# Designing an antibody Fv against a CoA-binding domain-containing protein

The target is a CoA-binding domain-containing protein, or one domain of it: MQDLINEFISQKRFAIVGATDDPQKYGNEIFKNLRSRGYEVYPVNPRLKELEGSKCYPTLSDIPVKVDVVDIVVPPTVAEEVVKEAKRLGLECIWLQPGAESEAIVSFCQENGMKVVYNVCVMMN

The starting antibody Fv: VH: EVKLVESGGGLVKPGGSLKLSCAASGFTFKKYQMSWVRQTPEKRLEWVATINFDGGSTYSLDSVKGRFTFFRDNARNTLYLQMSSLRSEDTAMYFCSRVNTSTGLDYWGQGTLVTVSS VL: DVLMTQTPLSLPVGLGDQASISCRSSQSLLYYLGINFLEWYLQKPGQSPKLLIYKASNRASGVPDRFSGSGSGTDFTLKISRVEAEDLGVYYCFQVLEIPPTFGGGTKLEIK

Modelled complex:
């Protein structure tokens, strides 16, 4: 797991699925944290058009570049749909934040050759 | 067949403690998230907590944080809820449920009754 | 927290009648890929709840096709085309988009 974490944090482009303008939400903290660390951050939230000066995208497929890491901050029922779309788009690096993971999602990633990090917060790495 | 059996309910005074158990069989327990859901005397359903498949993360109602501890023993196929500082509003039938992330709470136990009364 | 409001609270029906139960959420449940993160459960008398419908309109395994779910956003409906005695009980909607996930107050389907 630690080698995979190191690989992911060395990348540049992060999609944040569940990024939000609610300052009491985890997706808000993660967006701010990654942006302040110099990552290219692509917030994904079907309810927002913009997040703190950045264009916000309804889905992963609406992002105009291929992101390196998909960072997922939504409940597992939503995360499962996100990971299925990520596979369809050829996005191979999945980070499931605490609370987003399930064994079914982790197994899906592994069975489809997708790298998956889970049970660890991106802000602590 | 999937089977979930709760136990450990009872009558306690406010401020008291109880430990609930949920014995699982008929499926690979360690592969599934598990939830606690409670039903009040007024028949309202309330989600209490979900614990991930390996016990590495848990999320719960704010009103039970610091009072309820959730854990699982995958070697014994058992889910646990340690309750402390119980309040009258915690009075409910407590169900454990298996989480299928594609569909929902697909199997439930019969429940165990917790009554918090002076 | 997302408030889930069900109507009616009690629905008397004759066997063989059509039944329709409404669920409204205080926030939209329409999210990623146009999916509505709403479930329906039935609790028969003396039993635990059972999953009927997921993602607003998909029947769970073993659920008869007389059950159908519809709606989007904040307004959802569960329909039973021909009520049978085994369908009697309390129906709950459940949102799983926001934490904490929350149930509606229930609708009791009972004999007229």
């Amino acid at each position: 797991m630690q080698d995979l974490i190191n690989e992911f944090i060395s990348q540049k482009r992060f999609a944040i699925v569940g990024a939000t303008d609610d300052p009491q939400k985890y997706g808000n903290e993660i967006f701010k944290n990654l942006r302040s660390r110099g990552y290219e951050v692509y917030p994904v939230n079907p309810r927002l058009k913009e997040l703190e000066g950045s264009k916000c995208y309804p889905t992963l497929s609406d992002i105009p570049v291929k992101v390196d890491v998909v960072d997922i901050v939504v409940p597992p029922t939503v995360a499962e749909e996100v990971v299925k779309e990520a596979k369809r788009l050829g996005l191979e690096c999945i980070w499931l934040q605490p609370g987003a993971e399930s064994e079914a999602i982790v197994s899906f990633c592994q069975e489809n050759g997708m790298k998956v990090v889970y049970n660890v917060c991106v802000m602590m790495n | 067949e999937v089977k979930l059996v709760e136990s450990g309910g009872g009558l306690v005074k406010p401020g008291g403690s109880l430990k609930l158990s949920c014995a699982a069989s008929g499926f690979t327990f360690k592969k599934y998230q598990m939830s606690w859901v409670r039903q009040t005397p007024e028949k309202r359903l309330e989600w209490v907590a979900t614990i991930n498949f390996d016990g590495g993360s848990t999320y719960s109602l704010d009103s039970v944080k610091g009072r309820f501890t959730f854990f699982r023993d995958n070697a014994r196929n058992t889910l646990y809820l340690q309750m402390s500082s119980l309040r009258s509003e915690d009075t409910a039938m407590y169900f454990c449920s298996r989480v299928n992330t594609s569909t929902g709470l697909d199997y439930w136990g019969q429940g165990t009754l917790v009554t918090v009364s002076s | 927290d997302v408030l889930m409001t069900q109507t009616p609270l009690s629905l008397p029906v004759g066997l063989g009648d059509q039944a329709s139960i409404s669920c409204r959420s205080s926030q939209s449940l329409l999210y990623y890929l146009g999916i509505n993160f709403l479930e329906w459960y039935l609790q028969k008398p003396g039993q635990s709840p059972k999953l009927l419908i997921y993602k607003a309109s998909n029947r769970a395994s073993g659920v008869p096709d007389r059950f159908s779910g519809s709606g989007s956003g904040t307004d959802f409906t569960l329909k039973i085309s021909r009520v049978e005695a085994e369908d009697l009980g309390v129906y709950y909607c459940f949102q799983v988009l926001e934490i904490p996930p929350t149930f509606g107050g229930g609708t009791k389907l009972e004999i007229k």

All structures and binding outcomes here are computer predictions, not measurements.

## CDR-H2 and the light-chain loops

Round 1 changes H:Asn52 to Ser and L:Leu30 to Glu (H: and L: mark the antibody's heavy and light chains, target residues have no prefix, and each chain is numbered sequentially). In CDR-H2, the asparagine hydrogen-bonds to Glu101 and Asn119, while the CDR-L1 leucine only grazes Arg47. The predicted effect is positive, and the pair becomes the template, the design that further changes build on.

Neither newcomer makes much contact. H:Ser57 gains a hydrogen bond to the Gly99 backbone, but H:Gln33 loses one to the Glu101 backbone, and H:Asp54 ends up near the like-charged Glu101. These shifts don't clearly explain the gain.

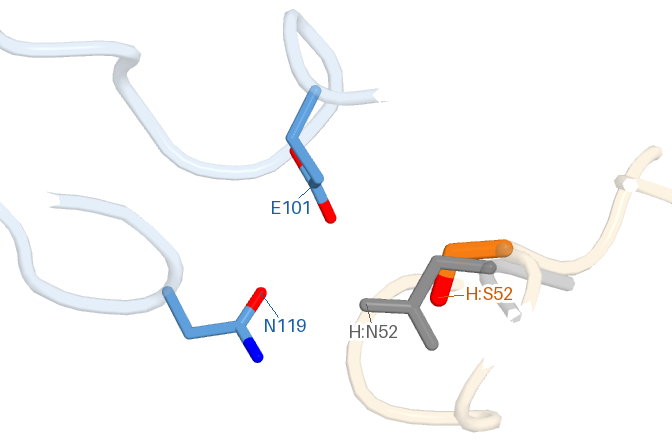
H:Asn52 to Ser near Glu101 and Asn119, with the old side chain in gray, the new one in orange and target residues in blue. Here and below, any dashes link polar atoms that lie close in one sampled model; a bond that most other predictions lack is treated as absent in the text.

Round 2 tries L:Tyr32 to Phe and L:Leu97 to Trp. The tyrosine, in CDR-L1, nestles among Val17, Thr59, Glu81, Val82 and Glu85, hydrogen-bonding to Glu85 and the Leu60 backbone. The leucine, in CDR-L3, brushes Arg47, Pro75 and Val78. The predicted effect is strongly negative.

Phenylalanine keeps only the packing on Thr59 and Glu85, while tryptophan reaches Pro46, Arg47 and Val74. Losing the hydroxyl and its bonds is a likely cost, though the bulky tryptophan may contribute.

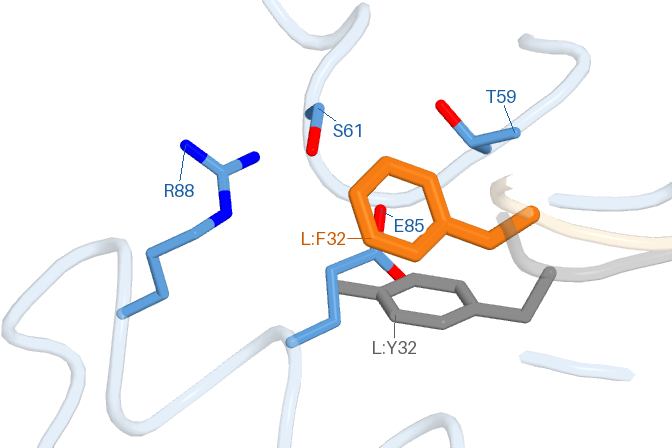
L:Tyr32 to Phe near Thr59, Ser61, Glu85 and Arg88, with the old binder laid onto the new pose.

In round 3, the changes are H:Lys31 to Arg and L:Glu98 to Gln. The CDR-H1 lysine rests against Glu103, and the CDR-L3 glutamate forms salt bridges with Lys25 and Arg47. Here the predicted effect is negative.

Arginine keeps the Glu103 contact, but neutral glutamine hardly meets either basic residue. The lost charge pairing seems the likelier cause.

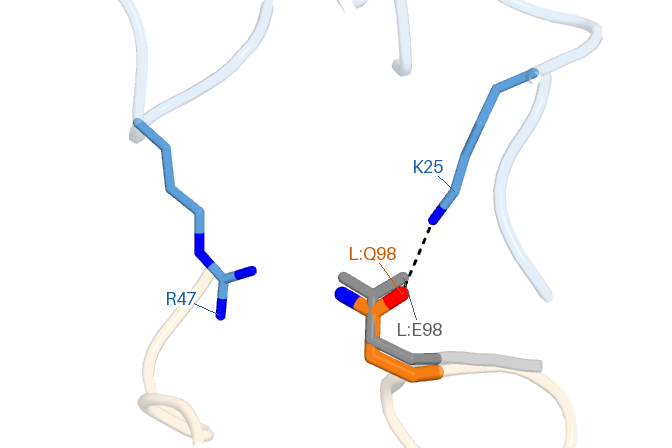
L:Glu98 to Gln beside Lys25 and Arg47.

## The heavy-chain serines

Round 4 changes H:Ser57 to Gly and H:Ser102 to Asp. The first serine hydrogen-bonds to Glu101 and the Gly99 backbone, and the second, in CDR-H3, to Glu80. The pair has a negative predicted effect.

Glycine makes no lasting contact. Aspartate finds a salt bridge with Lys84 but sits close to Glu80 and Glu81, where repulsion may outweigh it. A neutral hydroxyl probably suits these acidic surroundings better.

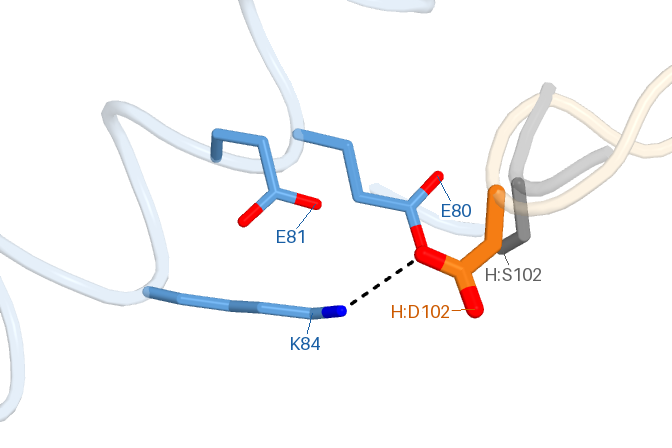
H:Ser102 to Asp among Glu80, Glu81 and Lys84.

## The aromatic contacts and their neighbors

Round 5 combines L:Tyr32 to Arg with L:Glu98 to Thr, replacing the ring beside Glu85 and the salt bridges to Lys25 and Arg47. The predicted effect is negative by a wide margin.

The complex has no reliable pose, so new contacts can't be read. Arginine might seem a match for Glu81 and Glu85, but this site also contains valines, and the second change removes a charge pairing.

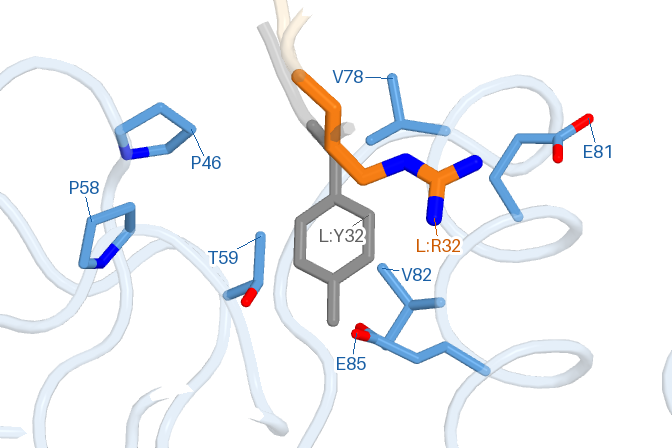
L:Tyr32 to Arg near Thr59, Glu81, Val82 and Glu85, with the variant laid onto the template's pose.

Round 6 makes H:Phe53 to Leu and L:Phe37 to Thr. The CDR-H2 ring lies across Glu101, Ser102 and Glu103, and the CDR-L1 ring covers the helical residues Thr77 and Val78. A large negative effect is predicted.

Leucine holds no stable contact, threonine just skims Val78, and H:Ser57 loses its hydrogen bonds. The smaller side chains probably fail to cover these surfaces, though their separate costs are unknown.

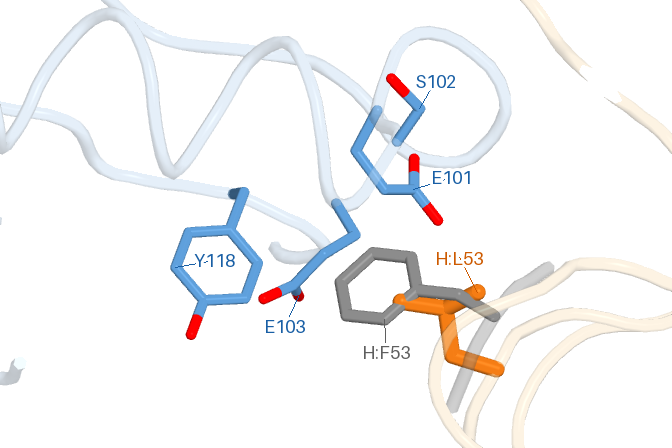
H:Phe53 to Leu near Glu101, Ser102, Glu103 and Tyr118.

Round 7 pairs L:Tyr31 to Val with L:Lys55 to Tyr. The CDR-L1 tyrosine sits against Pro46, Arg47 and Val78, and the CDR-L2 lysine forms a salt bridge with Glu81. The predicted effect is sharply negative.

No trustworthy pose emerges. Valine's short reach and the loss of the positive charge are both plausible causes.

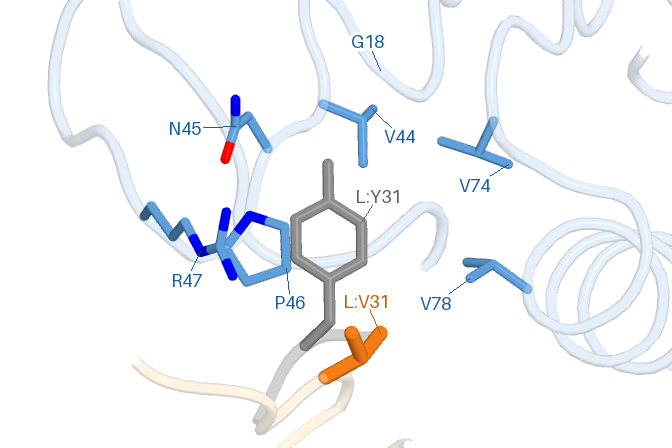
L:Tyr31 to Val near Pro46, Arg47 and Val78, with the variant laid onto the template's pose.

Round 8 makes a single change, L:Tyr32 to Met, at the ring that bonds to Leu60 and Glu85. Its predicted effect is strongly negative.

Methionine touches Val82 and Glu85 but replaces neither hydrogen bond, and L:Ser28 loses its backbone bond to Arg47. With no second change to blame, this suggests that a flexible hydrophobic chain cannot stand in for a ring with a polar tip.

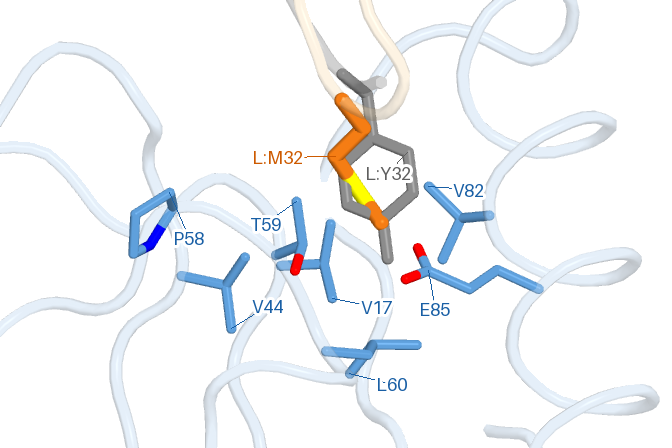
L:Tyr32 to Met near Thr59, Leu60, Val82 and Glu85.

In round 9, L:Tyr32 to Thr accompanies L:Phe37 to Val, shrinking the side chains that face Val82 and Glu85, and Thr77 and Val78, respectively. The predicted effect is large and negative.

The pose is too uncertain to give contacts. Threonine has a hydroxyl, but is presumably too short to put it where tyrosine does, and valine offers less packing surface than phenylalanine.

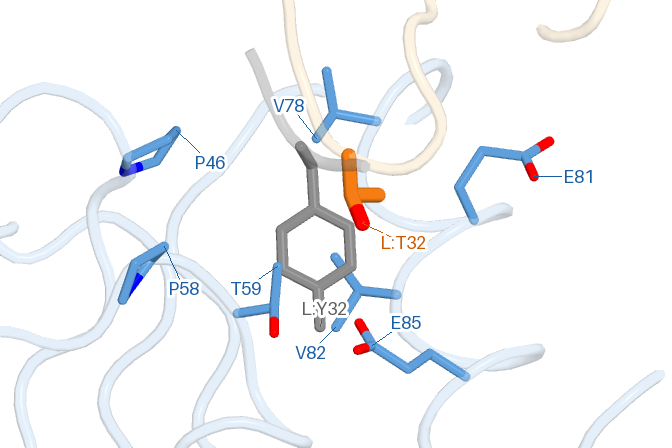
L:Tyr32 to Thr near Thr59, Glu81, Val82 and Glu85.

Round 10 tests L:Tyr32 to Leu with L:Glu98 to Gln, at the partners of Leu60 and Glu85 and of Lys25 and Arg47. Together they have a strongly negative predicted effect.

Leucine leans on Glu81 and Glu85 without hydrogen bonding, and glutamine only grazes Asn45 and Pro75. The loss exceeds that of round 3, which also had this glutamine, pointing to the tyrosine's removal as a further cost.

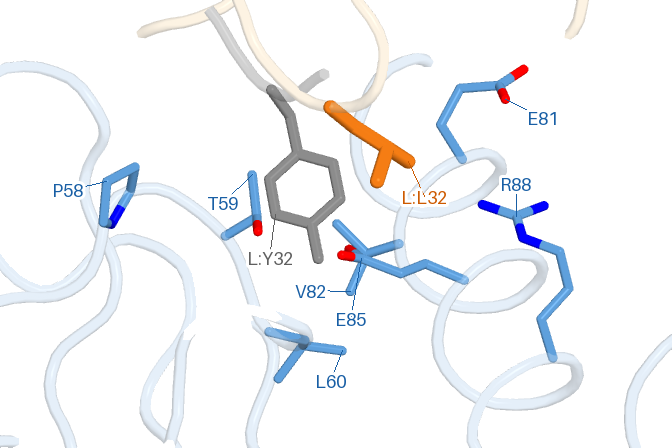
L:Tyr32 to Leu near Leu60, Glu81, Val82 and Glu85.

Round 11 changes L:Phe37 to Tyr and L:Ile99 to Thr. The phenylalanine covers Thr77 and Val78, while the CDR-L3 isoleucine lightly touches Pro75. The predicted effect is positive, and both changes join the template.

Tyrosine keeps the same packing, and threonine makes no consistent contact. Both add polarity, which could suit solvent-exposed positions, but the contacts don't account for the improvement.

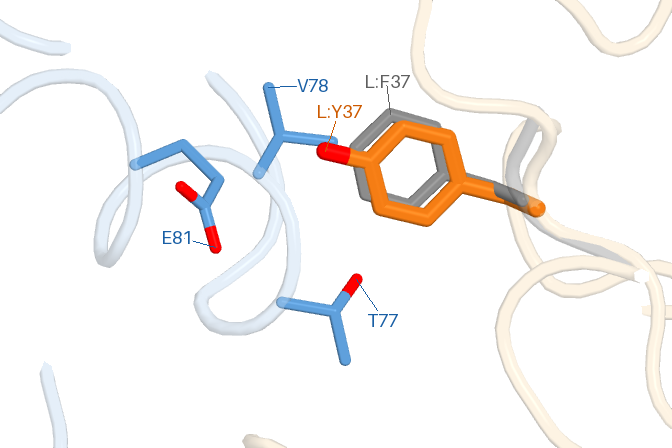
L:Phe37 to Tyr beside Thr77, Val78 and Glu81.

Round 12 brings L:Tyr31 to Phe and L:Tyr37 to Thr. The first ring meets Pro46, Arg47 and Val78, and the second Thr77 and Val78. The predicted effect is heavily negative.

Phenylalanine lies against Asn45, Pro46 and Arg47 but no longer Val78, and threonine scarcely reaches Thr77 or Val78. Uncovering the hydrophobic Val78 may be the problem. Every variant with a small residue at L:37 has fared poorly, though always with a second change.

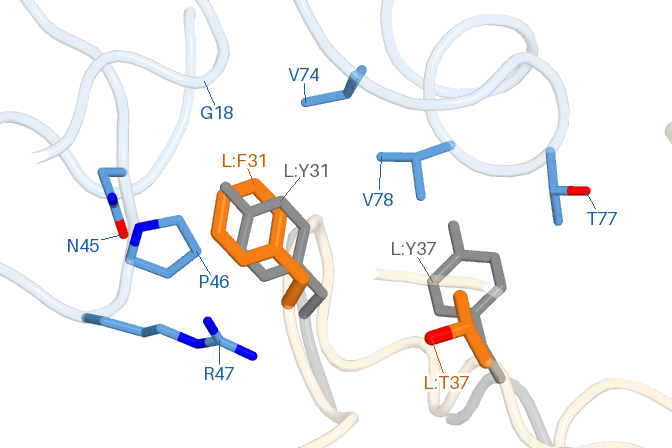
L:Tyr31 to Phe and L:Tyr37 to Thr around Pro46, Arg47, Thr77 and Val78.

Round 13 takes H:Tyr59 to Gln and L:Tyr32 to Gly. In CDR-H2, H:Tyr59 rests on Gly99 and hydrogen-bonds to the Pro98 backbone, while L:Tyr32 fills its site by Val82 and Glu85. Again a large negative effect is predicted.

Glutamine keeps the Gly99 contact without the bond, and glycine is left with a faint touch on Thr59. Given round 8, emptying the L:32 site could be enough to explain this.

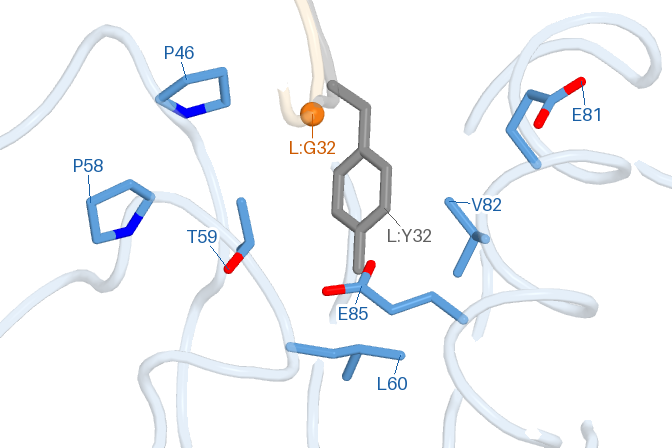
L:Tyr32 to Gly near Thr59, Leu60, Val82 and Glu85.

For round 14, H:Tyr59 to His and L:Lys55 to His replace the partners of Pro98 and Gly99 and of Glu81, respectively. The predicted effect is negative.

H:His59 still rests on Gly99 but misses the Pro98 backbone, and L:His55 has no persistent contact. Histidine is shorter than either original and mostly uncharged at neutral pH, which may explain both lost interactions.

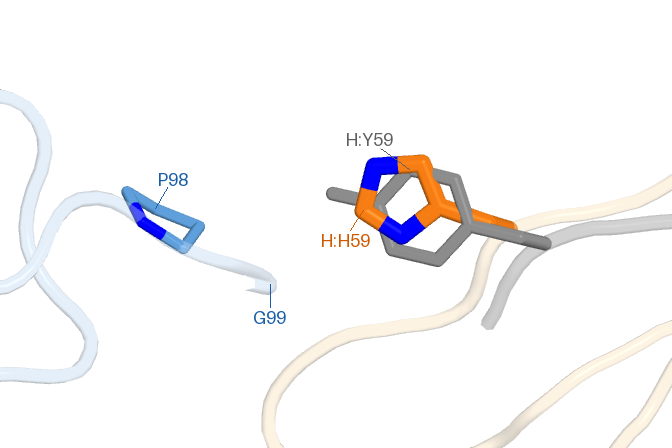
H:Tyr59 to His beside Pro98 and Gly99.

Round 15 changes only L:Tyr31 to Leu, at the ring facing Pro46, Arg47 and Val78. The predicted effect is strongly negative.

Leucine touches the same residues, so the local contacts don't explain it. Across the interface, H:Ser57 loses its bonds to Gly99 and Glu101, hinting that this tyrosine helps set the position of the whole Fv.

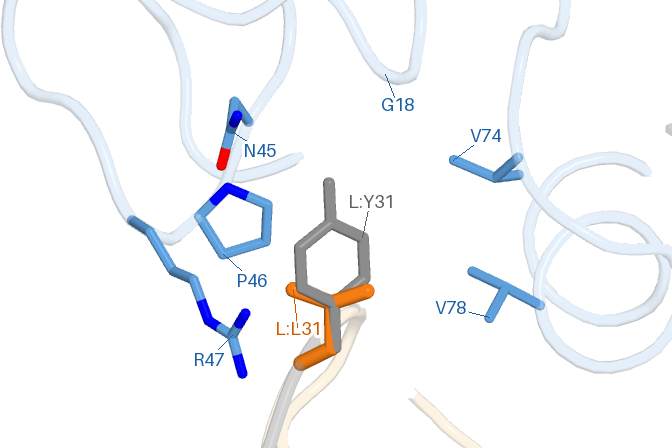
L:Tyr31 to Leu near Pro46, Arg47 and Val78.

## The heavy chain around Glu101

Round 16 shortens H:Gln33 to Asn in CDR-H1, where the glutamine makes only glancing contact with Pro76 and Glu101. The predicted effect is positive, and the template takes on the change.

Asparagine hydrogen-bonds to the Glu101 backbone and packs against Ser102. Nearby, H:Thr101 trades its hydrogen bond with Glu80 for one with Ser102, and H:Asp54 no longer crowds Glu101. The shorter amide seems to fit this target loop better.

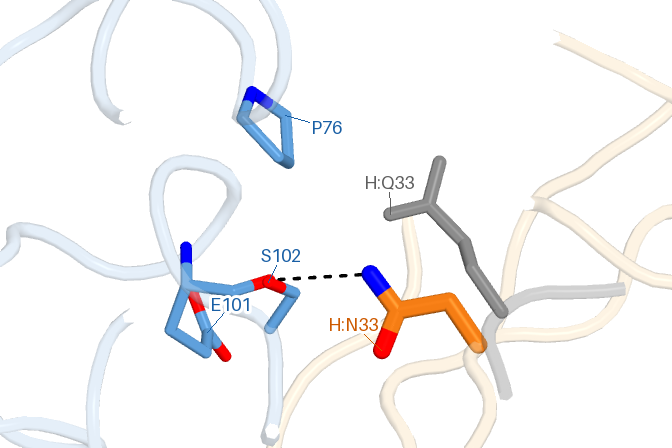
H:Gln33 to Asn near Pro76, Glu101 and Ser102.

Round 17 combines H:Phe53 to Ile with L:Tyr32 to Arg. The phenylalanine spans Glu101, Ser102, Glu103 and Tyr118, and the tyrosine still bonds to Leu60 and Glu85. The predicted effect is strongly negative.

No dependable pose results, as with the same arginine in round 5. Losing a broad aromatic contact on each chain is a plausible reason.

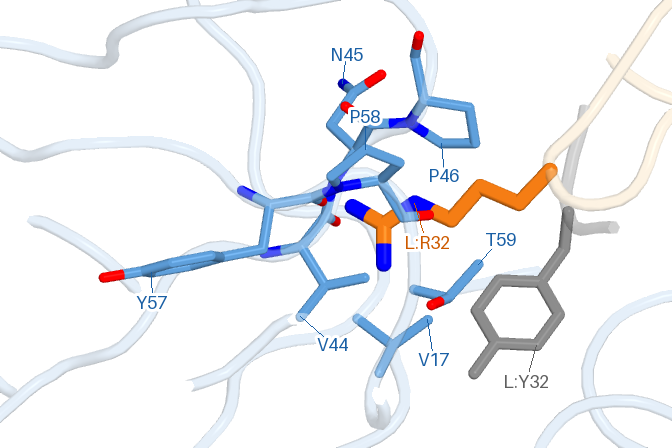
L:Tyr32 to Arg near Val17, Pro58 and Thr59, with the variant laid onto the template's pose.

## The whole interface

The best design is the round 16 template, carrying H:Gln33 to Asn, H:Asn52 to Ser, L:Leu30 to Glu, L:Phe37 to Tyr and L:Ile99 to Thr. Its interface is confidently modelled, and the predicted effect relative to the start is strongly positive.

Its sequence: VH: EVKLVESGGGLVKPGGSLKLSCAASGFTFKKYNMSWVRQTPEKRLEWVATISFDGGSTYSLDSVKGRFTFFRDNARNTLYLQMSSLRSEDTAMYFCSRVNTSTGLDYWGQGTLVTVSS VL: DVLMTQTPLSLPVGLGDQASISCRSSQSLEYYLGINYLEWYLQKPGQSPKLLIYKASNRASGVPDRFSGSGSGTDFTLKISRVEAEDLGVYYCFQVLETPPTFGGGTKLEIK

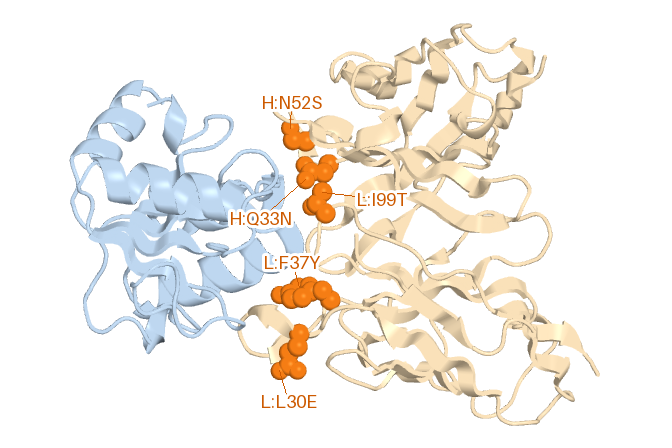
The final complex, with the target in pale blue, the binder in pale orange and side chains that differ from the start as orange spheres.

Above all, the predictions favor tyrosine at L:31 and L:32, where even single replacements are costly. L:Tyr32 combines packing on Val17 and Val82 with hydrogen bonds to Glu85 and the Leu60 backbone, while L:Tyr31 covers Pro46, Arg47 and Val78. Paired changes also point toward keeping a ring at L:37 over Thr77 and Val78, phenylalanine at H:53 over Glu101 to Glu103, and tyrosine at H:59 by Gly99.

Around those rings, they favor complementary charges: glutamate at L:98 for Lys25 and Arg47, and lysine at L:55 for Glu81. Near the target's Glu80 and Glu101, small neutral polar side chains do well, with asparagine at H:33 and serine at H:52, H:57 and H:102. Only the asparagine's benefit is seen in isolation.

The changes the predictions disfavor are shrinking the contact rings, neutralizing the salt bridges and placing an acid beside Glu80 and Glu81. The predicted gains come from modest changes that leave the aromatic core in place.